Designing a minibinder against a DUF4258 domain-containing protein

The target was a DUF4258 domain-containing protein from unclassified Betaproteobacteria, possibly one domain of a longer chain. Its binding site was a set of strands bearing nonpolar side chains, bordered by helices and loops rich in arginine.

Target sequence: MEVAAMATYFTEHARARMQQRGISAAAIDMLLSYGRTSHDHHGGEIVFFDKAARERLAKQDPAAARLARTYAVLGSDGMVVTVGHRYRRIRH

Starting 65-residue binder: QTAMLWIVIYDNENEKALLSRFFTFPYDPDDYGIDEEFAEDLAEILEEIFPDYDVIVPFDVFEDQ

Predicted structure:
Amino acid sequence: MEVAAMATYFTEHARARMQQRGISAAAIDMLLSYGRTSHDHHGGEIVFFDKAARERLAKQDPAAARLARTYAVLGSDGMVVTVGHRYRRIRH
Amino acid sequence: QTAMLWIVIYDNENEKALLSRFFTFPYDPDDYGIDEEFAEDLAEILEEIFPDYDVIVPFDVFEDQ
Repeated sequence: MEVAAMATYFTEHARARMQQRGISAAAIDMLLSYGRTSHDHHGGEIVFFDKAARERLAKQDPAAARLARTYAVLGSDGMVVTVGHRYRRIRH
Repeated sequence: QTAMLWIVIYDNENEKALLSRFFTFPYDPDDYGIDEEFAEDLAEILEEIFPDYDVIVPFDVFEDQ
């Protein structure tokens, strides 16, 4: 696995979003280690947890459930450009 | 200000994106237009249409330099 840990650096913007949105570096480390990636035409990547991973995380505890909704956007240089939470469908 | 909107529909079975479209455009918070609420609504709609796919619609705003 040649691209592990490529996004070990956060841009200033990403750090601001992490603080604003309550997303820790540890959460991003987990996401980068175990998440799925999807690449765009311009060299950027999005990292997120797939359905199976989200279902496993949702069964553990509230912190894991929040982790399940986290995504990170990586630039072509491998830095984390921004982070956020994906849409969460309300059930009930 | 410059907005980013990314629409991703990921096929879990084939482990690849069915759709991935990345957009940037000028952003004015005082104008009617595409914002974070729009992106959340779009994700909800797409998840309802494609319930077996992972739908991620990131939205963010960056400062111009």

The structures were predictions, and calculation rather than experiment decided whether a mutation strengthened binding, weakened it or left it alone. Each variant was compared with the baseline, the best design up to that point, and its mutations were kept only if it ranked better. Mutations came in pairs, so their individual roles could only be inferred.

Glycine in place of Glu40 and isoleucine in place of Glu44, both in the binder's helix, left the ranking about the same. Position 40 grazed the target's Tyr87 before and after, while position 44 shifted from that tyrosine to the target's Arg89. One loop contact seemed to have been traded for another of similar worth.

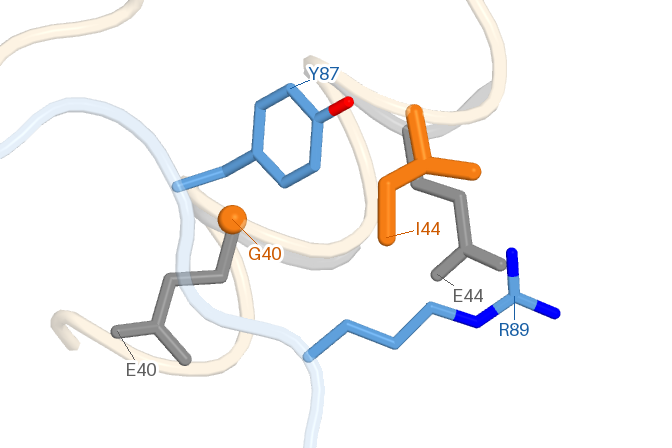
Isoleucine in place of Glu44 and glycine in place of Glu40, with old side chains gray, new ones orange and target Tyr87 and Arg89 blue. Only one of the repeated predictions is pictured each time, with dashes for its possible hydrogen bonds; the text counts only contacts that most of the models share.

With leucine in place of both Tyr10 and Glu36, the design ranked worse. Leu10, in the first strand, still lay against the target's Phe48, while the helical position 36 lost a marginal contact with target Arg21. The binder's Asp54 also lost contact with target Phe48, Asp50 and Lys51. Leucine may have been a poorer partner for Phe48 than an aromatic ring.

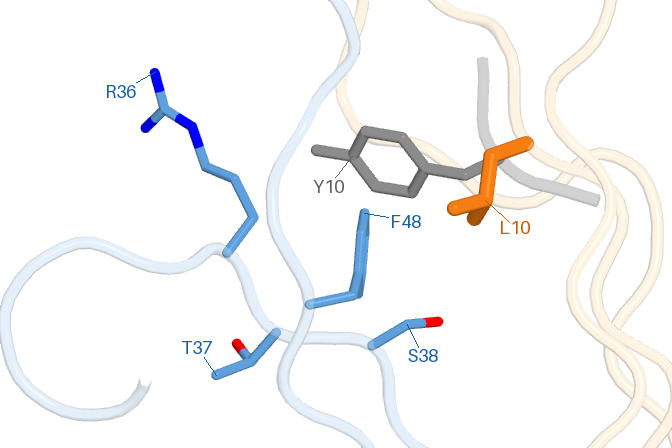
Leucine in place of Tyr10, near target Arg36, Ser38 and Phe48.

Phenylalanine in place of Trp6, with lysine in place of Ala43, outperformed the starting design in silico and became the baseline. The smaller ring in the first strand stayed on the target's Glu45, Ile46 and Val73 and exchanged Asp40 for Gly44, perhaps fitting that surface more closely. In the helix, Lys43 gave up alanine's contact with target Tyr87. Elsewhere, the binder's Met4 reached target Thr82, and its Asn12 hydrogen-bonded to the backbone of target Lys51.

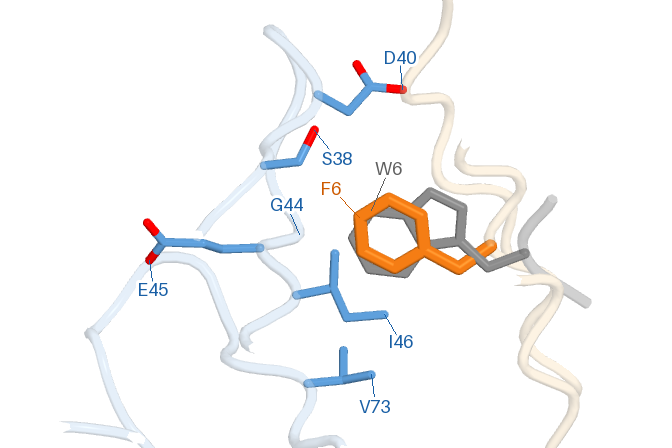
Phenylalanine in place of Trp6, near target Asp40, Gly44, Glu45, Ile46 and Val73.

Serine in place of Asp54 and leucine in place of Ile56, both in the third strand, were disfavored by the calculation. Leucine kept the contacts with target Ile46, Phe48 and Arg86. Aspartate, however, had formed salt bridges with target Arg54 and Arg86, whereas serine offered only a hydrogen bond to Arg54. The lost charge pairing was the likelier cost.

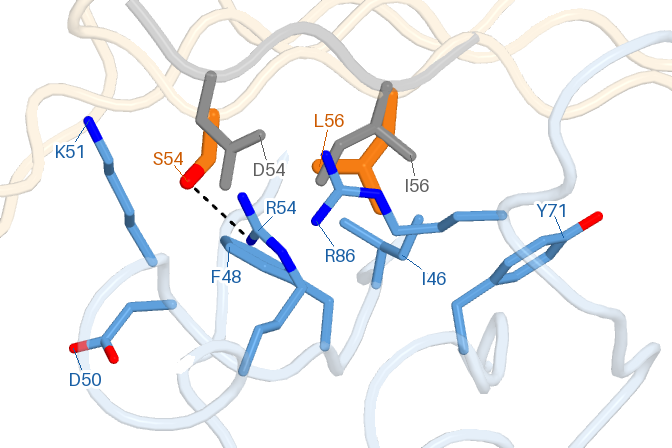
Serine in place of Asp54 and leucine in place of Ile56, near target Ile46, Phe48, Arg54 and Arg86.

A variant with serine in place of Val8 and glutamine in place of Glu44 ranked far worse. The direct contacts hardly explained so large a drop: position 8 brushed target Ser38 and Ile46 either way, and position 44 lost only a glancing touch on target Arg91. Valine favors strands and may have supported the binder's fold. A salt bridge from binder Glu40 to target Arg89 also disappeared.

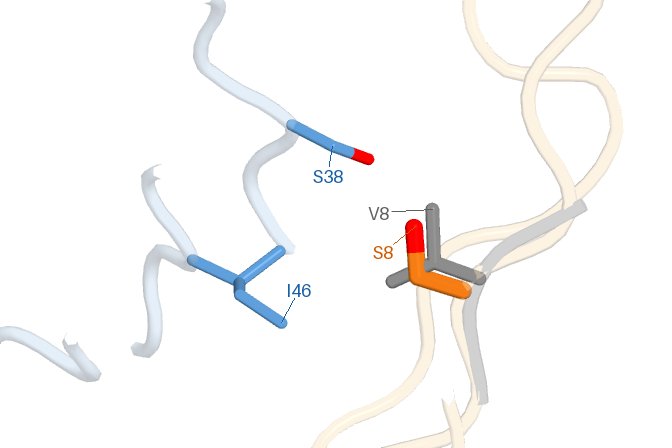
Serine in place of Val8, near target Ser38 and Ile46.

Glutamine in place of Arg21, paired with leucine in place of Glu36, underperformed in silico. The binder's Arg21, in the second strand, had formed a salt bridge with target Asp40, which neutral glutamine scarcely reached. Position 36 had no lasting target contact in either design, so suspicion fell mainly on the broken bridge.

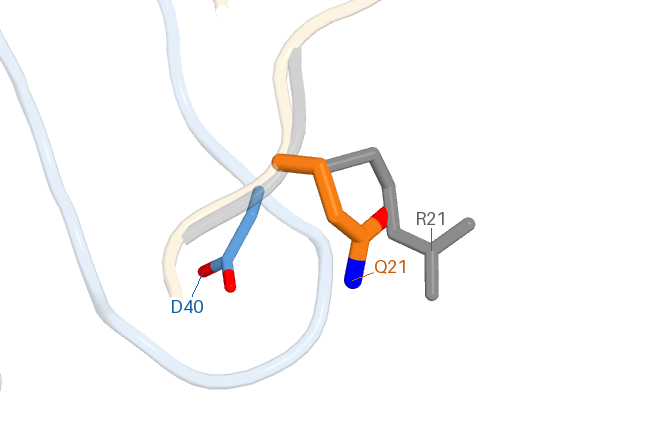
Glutamine in place of binder Arg21, near target Asp40.

Aspartate in place of both Glu44 and Glu47 was favored by the calculation, and both mutations were carried forward. Each shortened a helix side chain while preserving its charge. Where Glu44 had only skimmed target Arg91, Asp44 hydrogen-bonded to target Tyr87 and rested against it and Arg89; position 47 still had no stable partner. The binder's Glu40 lost its bridge to Arg89 but joined Lys43 against Tyr87, suggesting that the helix sat more snugly on this loop.

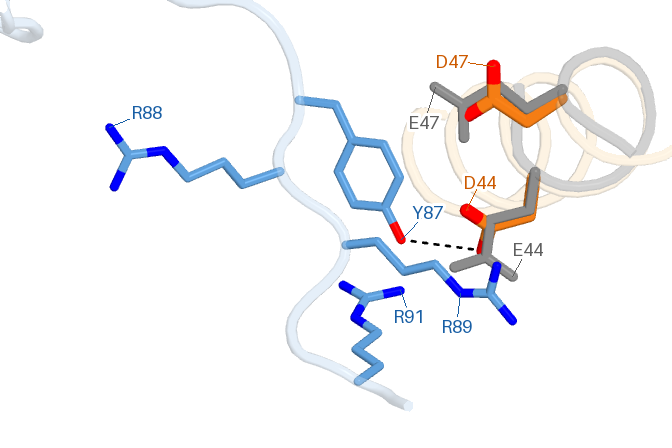
Aspartate in place of Glu44 and Glu47, near target Tyr87, Arg89 and Arg91.

Aspartate in place of Asn12, with lysine in place of Glu40, ranked better and gave a new baseline. Asp12, in a loop, kept the hydrogen bond to the backbone of target Lys51, and its charge may have suited that lysine enough to offset the nearby target Asp50. Lys40 stayed against target Tyr87. The binder's Glu36 took over the hydrogen bond to Tyr87 from Asp44, which now met target Ile90.

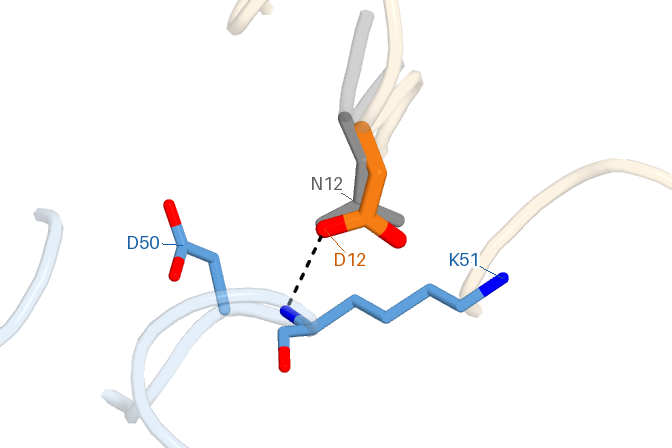
Aspartate in place of Asn12, near target Asp50 and Lys51.

Glutamine in place of Ser20 and glutamate in place of Lys43 underperformed in silico. In the second strand, serine had hydrogen-bonded to target Ser38 and the His39 backbone; glutamine bonded to Ser38 and the Gly44 backbone and spread across His39 and Asp40. Glu43 exchanged a like-charge approach to target Arg86 for a salt bridge with Arg89. These apparent gains may have been outweighed by the binder's Asp12 losing its hold on target Lys51.

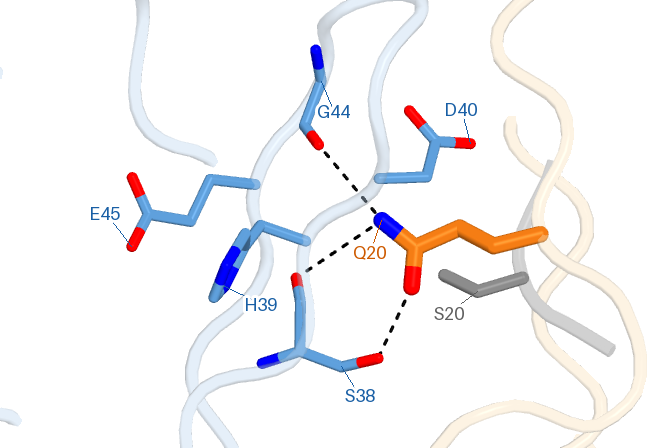
Glutamine in place of Ser20, near target Ser38, His39, Asp40 and Gly44.

Arginine in place of Glu15, with leucine in place of Val61, made no clear difference to the ranking. Position 15, in the second strand, still lay against target Arg36, although a salt bridge had become a meeting of like charges. That bridge apparently counted for little. Position 61 kept its hydrogen bond to target Arg17, made through the backbone and so available to either residue.

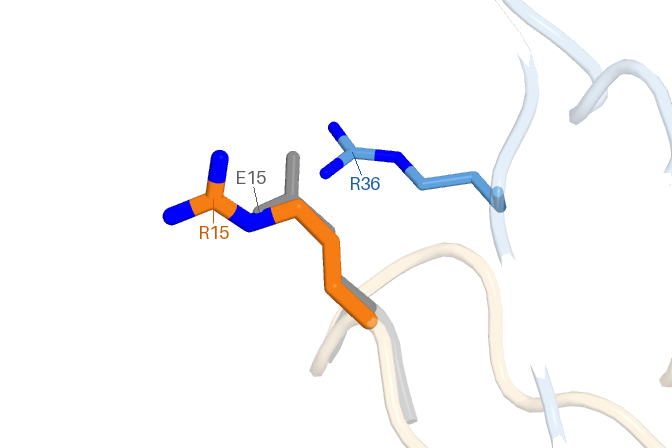
Arginine in place of Glu15, near target Arg36.

With tyrosine in place of Phe6 and phenylalanine in place of Tyr10, the design was strongly disfavored by the calculation. Tyr6 hydrogen-bonded to the target backbone at Ser38 and Gly44 but lost Val73. Phe10 kept target Phe48 and added Arg36. Burying a hydroxyl at position 6 may have cost more in lost hydration than the new bonds repaid, though removing one at position 10 could also have contributed.

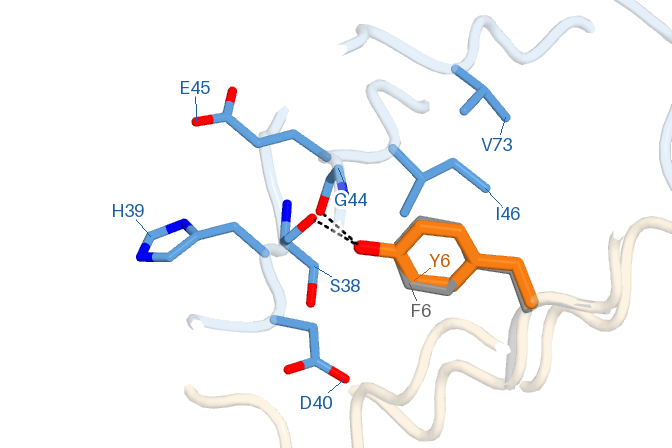
Tyrosine in place of Phe6, near target Ser38, Gly44, Ile46 and Val73.

Tryptophan in place of Phe22 and arginine in place of Glu36 ranked worse. The larger ring in the second strand retained target Asp40 and Gly44, left Gly43 and reached Val73 and Gly75. It may have crowded the binder's Phe6, which lost contact with Gly44. The new arginine still hydrogen-bonded to target Tyr87 but brought a positive charge near target Arg21, another plausible penalty.

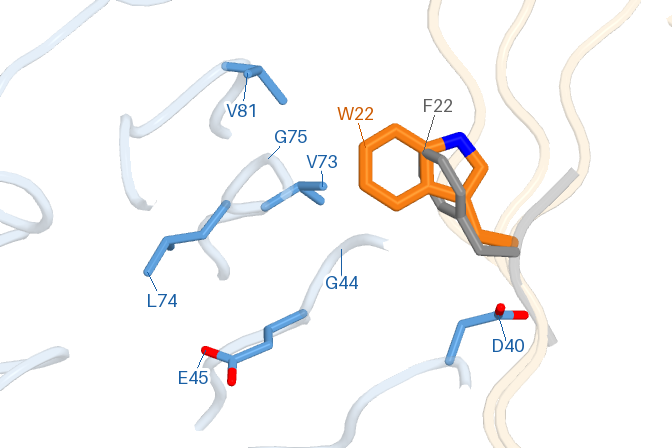
Tryptophan in place of Phe22, near target Asp40, Gly44, Val73 and Gly75.

Methionine in place of Phe59 and serine in place of Phe62, both in the fourth strand, were disfavored by the calculation. Position 59 was at the fringe of the interface in both designs. Phe62 had covered target His13, Val81 and Thr82, whereas serine reached only His13, so lost nonpolar packing was a likely cause.

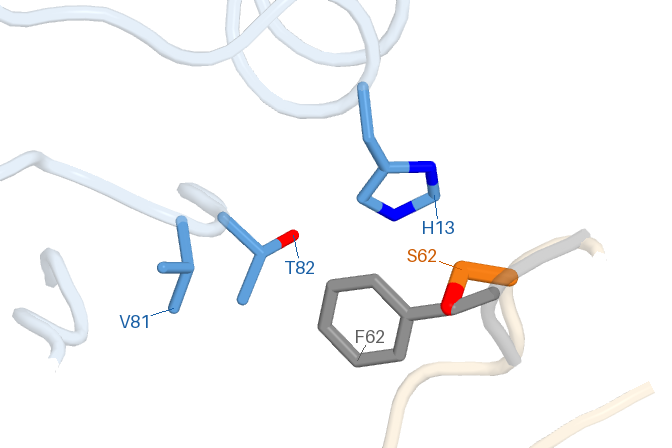
Serine in place of Phe62, near target His13, Val81 and Thr82.

Phenylalanine in place of Pro58, with tryptophan in place of Phe62, underperformed by a wide margin in silico. Phe58 kept proline's contacts with target Ile46 and Tyr71 and added Val73, while Trp62 retained target His13, Val81 and Thr82. The binder's Met4, however, lost both Val73 and Thr82. The added bulk may have displaced it, and the loop at position 58 may have needed proline's rigidity.

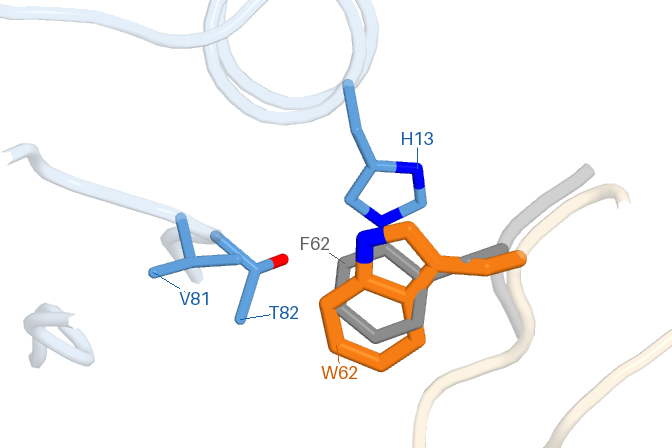
Tryptophan in place of Phe62, near target His13, Val81 and Thr82.

A variant carrying isoleucine in place of Asp47 and asparagine in place of Phe62 ranked far worse. In this baseline Asp47 formed a salt bridge with target Arg89, whereas isoleucine found no lasting partner, and the backbone bond from binder Tyr53 to Arg89 vanished too. Asparagine, like serine, touched only target His13. Weakening two separate parts of the interface could account for the size of the fall.

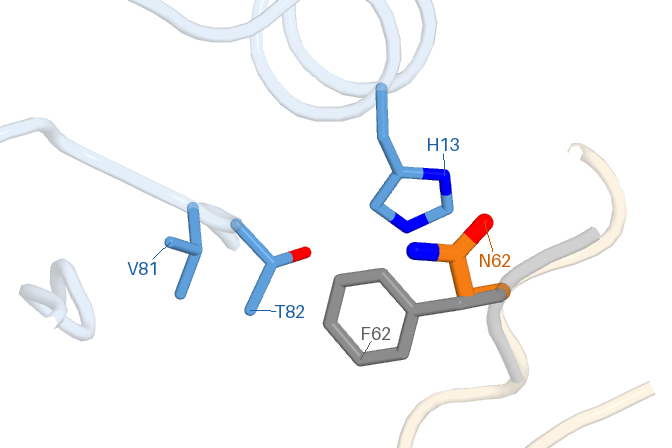
Asparagine in place of Phe62, near target His13, Val81 and Thr82.

Phenylalanine in place of Tyr10, with tryptophan in place of Glu36, was disfavored by the calculation. Phe10 again added target Arg36 to its contact with Phe48. Trp36 made no persistent contact, forfeiting glutamate's hydrogen bond to target Tyr87, although binder Asp44 regained one. Either the missing hydroxyl or the missing carboxylate could have been responsible.

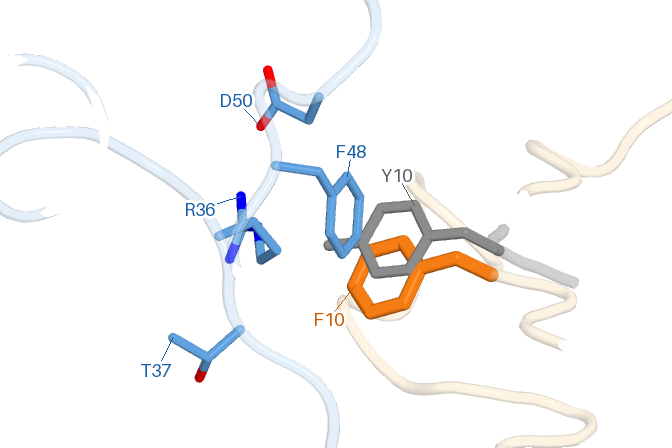
Phenylalanine in place of Tyr10, near target Arg36 and Phe48.

The best design overall carried Phe6, Asp12, Lys40, Lys43, Asp44 and Asp47. It ranked far better than the starting binder, and its interface was predicted with confidence.

Final sequence: QTAMLFIVIYDDENEKALLSRFFTFPYDPDDYGIDEEFAKDLKDILDEIFPDYDVIVPFDVFEDQ

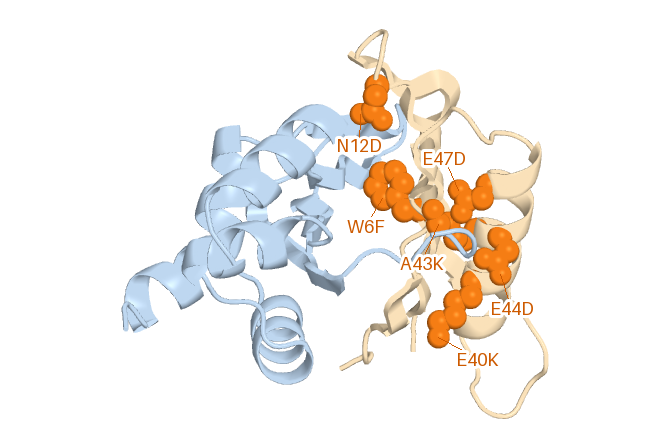
The final complex, with the target pale blue, the binder pale orange and side chains that differ from the start as orange spheres.

Against the target's strands, the predictions favored a binder with closely fitted, largely nonpolar side chains: Phe6 on target Ile46 and Val73, Tyr10 on Phe48, Phe22 over Gly43 and Gly44, Pro58 on Ile46 and Tyr71, and Phe62 across His13, Val81 and Thr82. Along the basic border they favored acidic binder residues: Asp54 with target Arg54 and Arg86, Asp12 beside Lys51, and Glu36, Asp44 and Asp47 along the loop from Tyr87 to Ile90. The binder's Asp60 bridged target Arg17 and Arg21 but was never varied.

Subject to the pairing of mutations, the predictions argued against enlarging binder positions 22, 58 and 62, adding polarity at 6, 8 or 62, replacing Tyr10 or Glu36, and neutralizing Arg21 or Asp54. Extra contacts alone were a poor guide, since several variants gained them, lost others elsewhere and ranked worse.